Mutating an antibody Fv against a bacterial RelE/ParE family toxin

The target was a bacterial type II toxin-antitoxin system RelE/ParE family toxin: MDFEIEKKELIELYTTGKSKRLPPGIAYKFVDRIERIKASKTIDDLRNPPSMNFEKMQGHDNTFSIRLNQQYRLIFIVEFADKEMKTGKVYVKEIWDHGKKY

The starting Fv, numbered sequentially along each chain, was: VH: QVQLVESGGGLVKPGGSLRLSCAASGFTITDYLLNWVRQAPGKGLEWVGRILSKELDYTTDHAAPVKGRFAISRDDSENTLYLQMNSLKTEDTAVYYCTTDIYRIRFTRDNDPNVWGQGTMVTVSS VL: DIQMTQSPSSLSASVGDRVTITCRAGQSIGITLNWYQQKPGKAPKLLIYAASYLYSGVPSRFSGSGSGTDFTLTISSLQREDFATYYCQQWYGTSSFGGGTKVEIK

Backbone model:
Amino acid sequence: MDFEIEKKELIELYTTGKSKRLPPGIAYKFVDRIERIKASKTIDDLRNPPSMNFEKMQGHDNTFSIRLNQQYRLIFIVEFADKEMKTGKVYVKEIWDHGKKY
Amino acid sequence: QVQLVESGGGLVKPGGSLRLSCAASGFTITDYLLNWVRQAPGKGLEWVGRILSKELDYTTDHAAPVKGRFAISRDDSENTLYLQMNSLKTEDTAVYYCTTDIYRIRFTRDNDPNVWGQGTMVTVSS
Amino acid sequence: DIQMTQSPSSLSASVGDRVTITCRAGQSIGITLNWYQQKPGKAPKLLIYAASYLYSGVPSRFSGSGSGTDFTLTISSLQREDFATYYCQQWYGTSSFGGGTKVEIK
Repeated sequence: MDFEIEKKELIELYTTGKSKRLPPGIAYKFVDRIERIKASKTIDDLRNPPSMNFEKMQGHDNTFSIRLNQQYRLIFIVEFADKEMKTGKVYVKEIWDHGKKY
Repeated sequence: QVQLVESGGGLVKPGGSLRLSCAASGFTITDYLLNWVRQAPGKGLEWVGRILSKELDYTTDHAAPVKGRFAISRDDSENTLYLQMNSLKTEDTAVYYCTTDIYRIRFTRDNDPNVWGQGTMVTVSS
Repeated sequence: DIQMTQSPSSLSASVGDRVTITCRAGQSIGITLNWYQQKPGKAPKLLIYAASYLYSGVPSRFSGSGSGTDFTLTISSLQREDFATYYCQQWYGTSSFGGGTKVEIK
């Protein structure tokens, strides 16, 4: 799916693999999840593997999360292009840890 | 046709300076991260440095052997990448390539080029 | 700068052979690794990015695997056009290339 990364800190993480604020190991999990979004044809492709725990976020329109590890989740919005809400553009928003946003 | 073309190579004495240019055509460099890579005759590839996009304040990084001697800059309005080389050494003798990164801030399935120039030769010799 | 150890430095193979090339990073780099092909007198071409993702237009006989410190490029059935030098590149922070693997015709 098409995507865009909006936060400066996440752009740096994706393009250099490094972060000053996130622990070792999380950077490559983030890169892996972005590449999975890139390779996906529909949002349903993100349900695999189940360990990513793909979820729609309640109380937020078209907002979803996938797990990076047991502690961190990637938060993104989908601008759907179809009526079945399967395809569109992903807007990568933030990484969450128990309410702390990155 | 997407293309990168390096220029400004040549013969220079040790301790001298040289400025390389890399002109893009068929696409705009604005959203791209850009790299310089060199290859000494008969040797392998060596990363020289990288310049990030505007969203990352055009931050640069360099390989240890060239840090403090080389400086990378870009002019997005001229669609051009630059490499300023100072205090040149014989070990800097190489073909110099410019290239885009595959890793991008924005991804559109139909527009994902990884582009390399043909290179420009820099010879540092007495 | 992260040391990349690529092996072998050269190999001889025949058309149809399965070829395996390895890279080892001096520290964990996750999946921040690319593979390139270079033919004499030409600029390198990207084959694999993010350790295992096939670049557009690259034949499916090429595959990449690994994470952390150990990475592999595999050519499942070598073709005449695959005789070239292959490089891995890490890009975790700064960047560095492996020493290259020259694949020659037997």

All structures and binding effects here were predicted by computation, not measured in a laboratory.

Step 1 changed VH isoleucine 105 to valine and VL tyrosine 53 to arginine, and the binder was predicted to grip about as tightly as its parent, the best design so far. In CDR-H3, valine kept the backbone hydrogen bond to target Ile5 and the packing against target Ile11. In CDR-L2, arginine traded target Glu35 for Ala39. Neither mutation was kept.

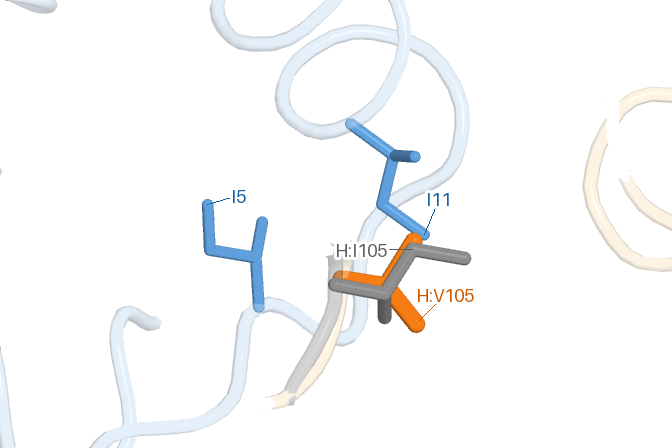
VH isoleucine 105 to valine beside target Ile5 and Ile11, with the old side chain gray, the new one orange and target residues blue. Throughout, dashed lines are the polar contacts of just the one model drawn; the text goes by what most predictions agree on, which may be fewer bonds.

Step 2 changed VH serine 53 to glycine and VL tyrosine 92 to leucine. Carrying both, the binder was predicted to attach more firmly. VH position 53 had no steady contact either way. In CDR-L3, tyrosine had lain against target Gly17 and Lys18, whereas leucine reached Thr16, Gly17 and Tyr28. A compact hydrophobic group may suit that patch, though the credit could not be divided. This became the parent.

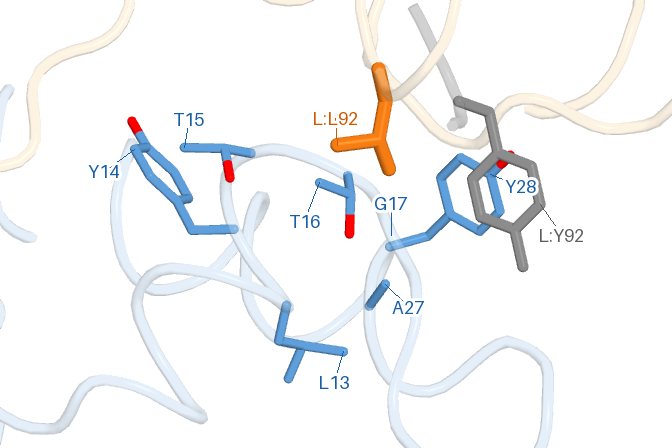
VL tyrosine 92 to leucine near target Thr16, Gly17 and Tyr28.

Step 3 tested VH phenylalanine 107 to leucine with VH arginine 109 to threonine, and the prediction was strongly unfavorable. Leucine kept target Phe3 and Lys38 but lost Met1. Arginine had made hydrogen bonds with target Asp2 and the Lys38 backbone, while threonine only grazed Asp2. Either loss could have loosened CDR-H3, and the parent stayed.

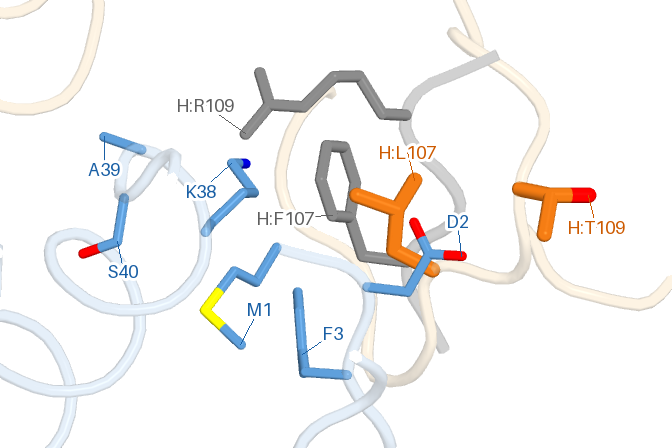
VH phenylalanine 107 to leucine and arginine 109 to threonine near target Met1, Asp2, Phe3 and Lys38.

In step 4, once VH isoleucine 105 went to leucine and VL tyrosine 49 to phenylalanine, the predicted grip was far looser. Leucine still met target Ile5 and Ile11, and the framework phenylalanine still met target Lys38. VH Glu55 lost target Ile11, but the contacts hardly explained so large a drop. Both mutations were discarded.

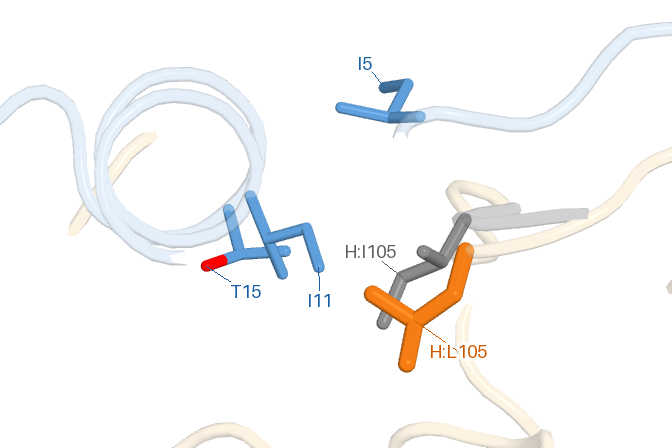
VH isoleucine 105 to leucine near target Ile5, Ile11 and Thr15.

Step 5 changed VL alanine 50 to histidine and VL tyrosine 53 to tryptophan, giving a binder expected to attach much less firmly. Both still touched target Glu35; histidine added Val31, and tryptophan lost Ala39. Nearby, VL Tyr49 lost target Lys38. Two larger side chains may have crowded CDR-L2 against the target helix, and the pair was dropped.

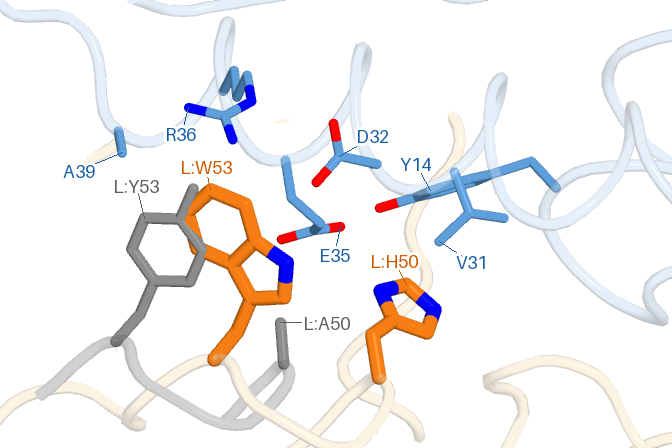
VL alanine 50 to histidine and tyrosine 53 to tryptophan near target Val31, Glu35 and Ala39.

Step 6 tried VL tyrosine 53 to arginine alone, and the computed effect was unfavorable. Tyrosine had rested on target Glu35 and Ala39, while arginine merely brushed these and Arg36, forming no salt bridge. A flexible chain seemed a poor substitute for the ring. In step 1, the accompanying valine or the different parent may have masked this cost. Tyrosine stayed.

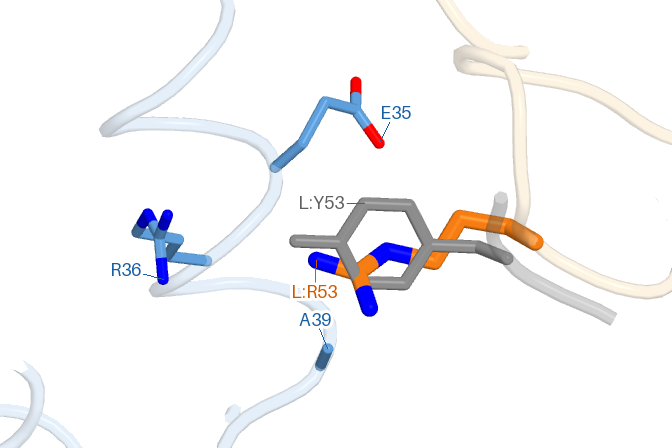
VL tyrosine 53 to arginine near target Glu35, Arg36 and Ala39.

In step 7, with only VL tyrosine 53 changed to tryptophan, the modelled grip was looser than the parent's. The larger ring kept target Ala39 but exchanged Glu35 for Arg36. Aromatic character alone was evidently not enough, and tyrosine again remained.

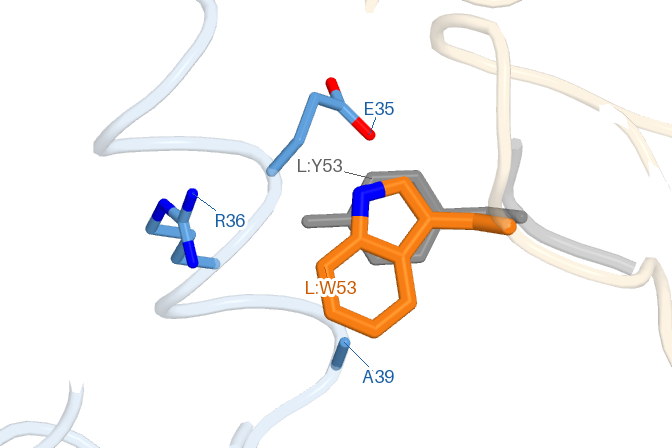
VL tyrosine 53 to tryptophan near target Glu35, Arg36 and Ala39.

Step 8 changed VH proline 113 to phenylalanine, and the binder was predicted to attach more firmly. Neither residue made steady contact with the target. Elsewhere in CDR-H3, Phe107 gained packing on target Asp2, and Arg109 lost its hydrogen bond there. Replacing the rigid proline may have let the loop settle differently. This became the parent.

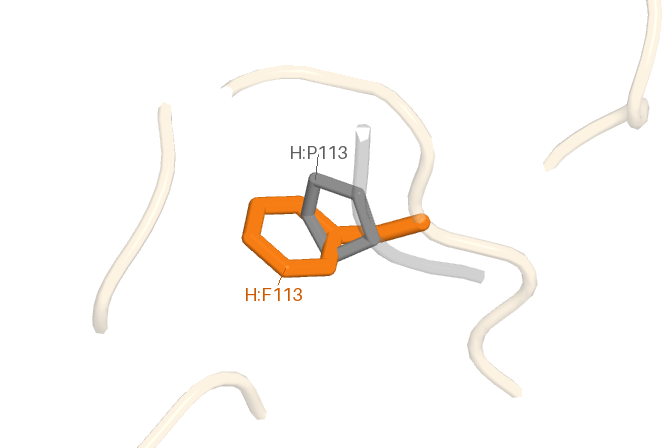
VH proline 113 to phenylalanine, with no target residue close enough to draw.

Step 9 paired VH isoleucine 105 to alanine with VL leucine 92 to glycine, and the predicted effect was strongly unfavorable. Alanine lost both the hydrogen bond to target Ile5 and the packing on Ile11. Glycine gave up the patch around target Gly17 and Tyr28, only skimming Thr16. The binder shifted on the target, plausibly because two hydrophobic supports had gone together. Neither mutation was retained.

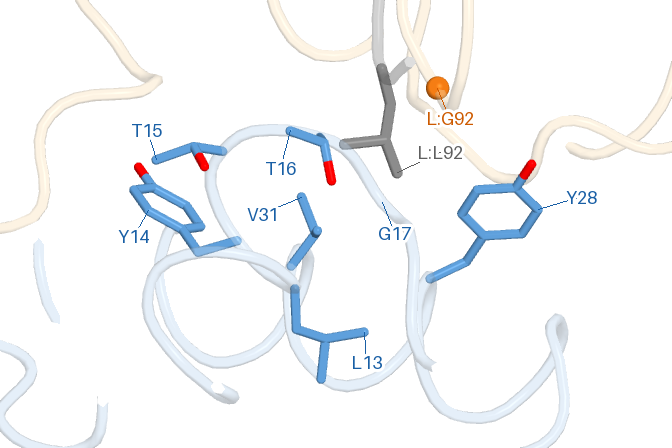
VL leucine 92 to glycine near target Thr16, Gly17, Tyr28 and Val31.

In step 10, once VH phenylalanine 107 went to tyrosine and VL tyrosine 55 to histidine, the binder was predicted to grip more tightly. Tyr107 preserved the packing on target Met1, Asp2, Phe3 and Lys38, and the backbone bond to Phe3. VL position 55 made no steady contact before or after. The contacts did not reveal which mutation helped, and both entered the new parent.

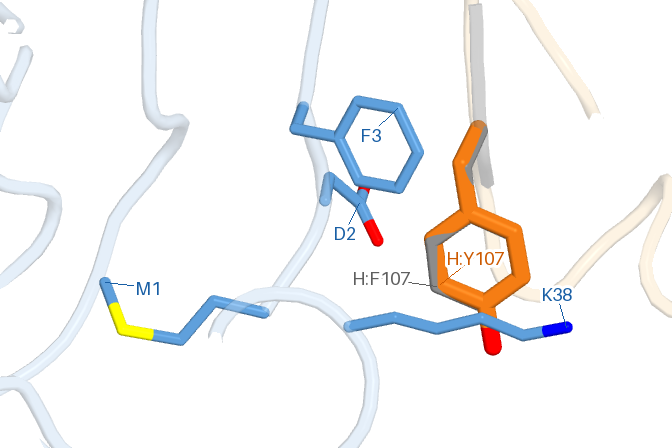
VH phenylalanine 107 to tyrosine near target Met1, Asp2, Phe3 and Lys38.

Step 11 changed VH leucine 52 to isoleucine, and the binder was expected to attach with about equal firmness. Both isomers sat in CDR-H2 only lightly touching target Thr15 and Thr16, so their shape probably mattered little. The parent stood.

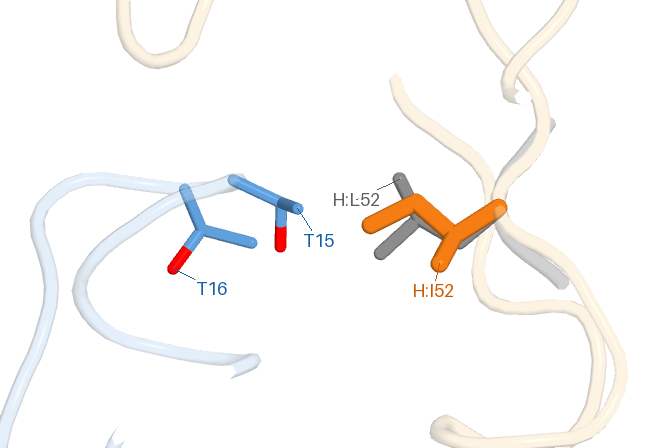
VH leucine 52 to isoleucine near target Thr15 and Thr16.

Step 12 tested VH glutamate 55 to tyrosine with VH threonine 108 to proline, and the computed verdict was strongly unfavorable. Tyrosine kept target Ile11 and added Lys8, while proline moved from target Asp2 to Phe3. VH Ile105 lost its backbone bond to target Ile5, and VH Tyr107 lost target Met1 and Asp2. Proline restricts the backbone and may have disturbed the loop's pairing with the target strand. Both were dropped.

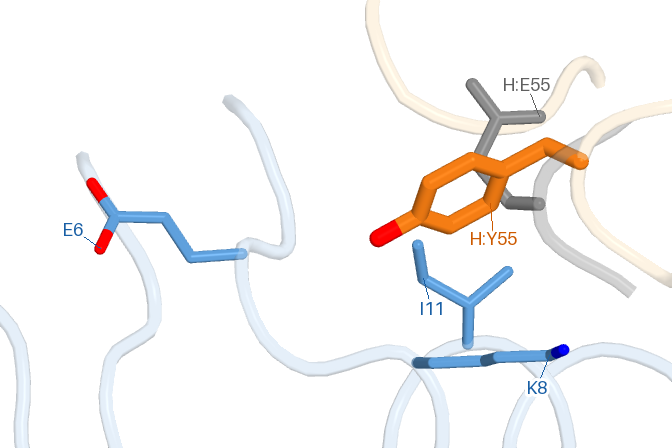
VH glutamate 55 to tyrosine near target Lys8 and Ile11.

In step 13, with VL leucine 92 changed to isoleucine, the predicted grip was about as tight as before. Isoleucine kept target Gly17 but lost Thr15, Thr16 and Tyr28. Meanwhile, VH Arg106 gained a salt bridge with target Glu4, and VL Ile31 reached target Val31, perhaps compensating. Leucine stayed.

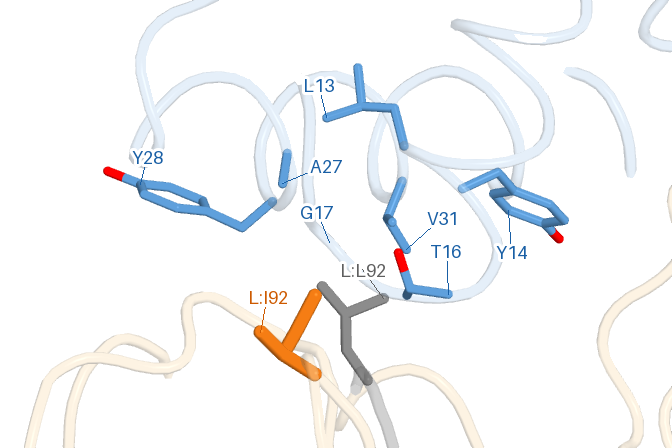
VL leucine 92 to isoleucine near target Thr16, Gly17 and Tyr28.

Step 14 changed VH isoleucine 102 to leucine, and the binder was predicted to attach less firmly. Isoleucine had no steady contact, and leucine only grazed target Lys38. The cost may therefore have lain in the shape of CDR-H3 itself. The mutation was not kept.

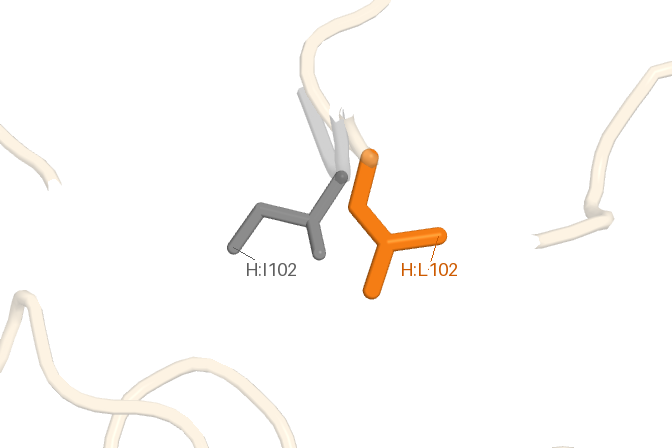
VH isoleucine 102 to leucine, with no target residue close enough to draw.

Step 15 combined VH tyrosine 107 to glycine with VH threonine 108 to aspartate, and the prediction was strongly unfavorable. Glycine kept the backbone bond to target Phe3 but none of the ring's packing. Aspartate lay against target Asp2, as threonine had, now bringing like charges together. Either could have hurt, and the parent remained.

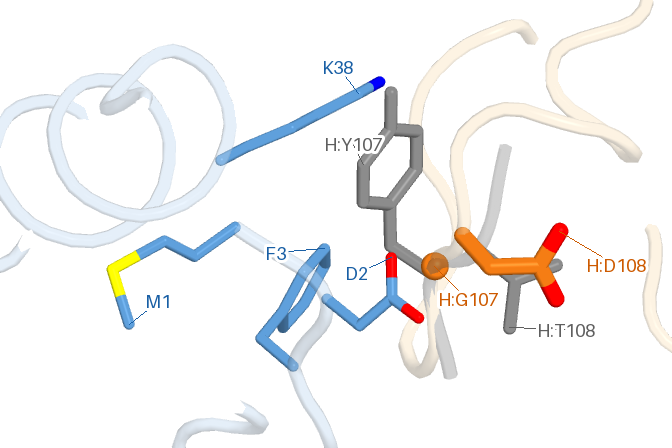
VH tyrosine 107 to glycine and threonine 108 to aspartate near target Met1, Asp2, Phe3 and Lys38.

In step 16, once VH isoleucine 105 went to glutamine and VL tyrosine 53 to aspartate, the modelled grip was far looser. Glutamine kept the contacts with target Ile5 and Ile11, but brought a polar group to hydrophobic neighbors. Aspartate replaced packing on target Glu35 and Ala39 with a negative charge near Glu35, probably a repulsive one. Neither was kept.

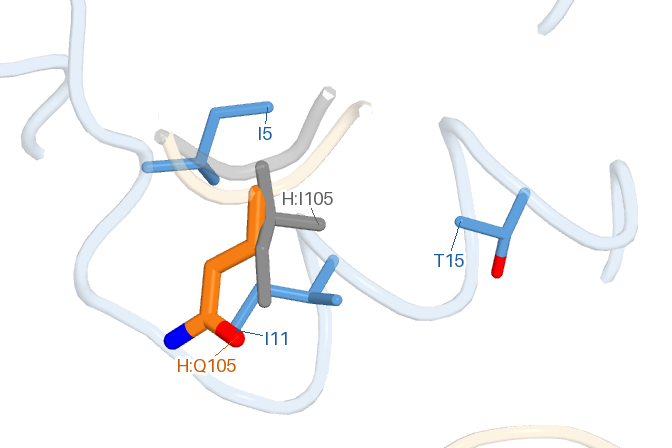
VH isoleucine 105 to glutamine near target Ile5, Ile11 and Thr15.

The best design came from step 10 and was predicted to bind far better than the start, with a confidently modelled interface. It carried VH Gly53, Tyr107 and Phe113, and VL His55 and Leu92: VH: QVQLVESGGGLVKPGGSLRLSCAASGFTITDYLLNWVRQAPGKGLEWVGRILGKELDYTTDHAAPVKGRFAISRDDSENTLYLQMNSLKTEDTAVYYCTTDIYRIRYTRDNDFNVWGQGTMVTVSS VL: DIQMTQSPSSLSASVGDRVTITCRAGQSIGITLNWYQQKPGKAPKLLIYAASYLHSGVPSRFSGSGSGTDFTLTISSLQREDFATYYCQQWLGTSSFGGGTKVEIK

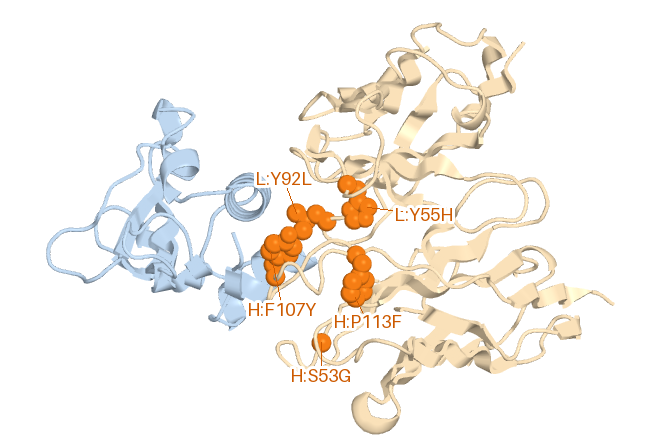
The final complex, with the target pale blue, the binder pale orange and the side chains that differ from the start as orange spheres.

So what did this target want? The predictions favored a CDR-H3 whose backbone paired with target Phe3 and Ile5, with an aromatic ring at VH 107 covering target Met1 to Phe3 and Lys38. VH 105 seemed to need a beta-branched hydrophobic residue against target Ile11, although it was never changed alone. VH Asp57 and Asp112 supplied salt bridges to target Lys8 and Lys38, but went untested.

On VL, the predictions favored tyrosine at 53 against target Glu35 and Ala39, and leucine or isoleucine at 92 beside target Gly17. Residues with little direct contact also mattered, with phenylalanine preferred to proline at VH 113 and isoleucine to leucine at VH 102.

The predictions argued against arginine or tryptophan at VL 53. With less certainty, since these mutations came in pairs, they also argued against extra bulk at VL 50, proline at VH 108, stripping the side chains at VH 105, VH 107 or VL 92, and placing acidic residues beside target Asp2 or Glu35.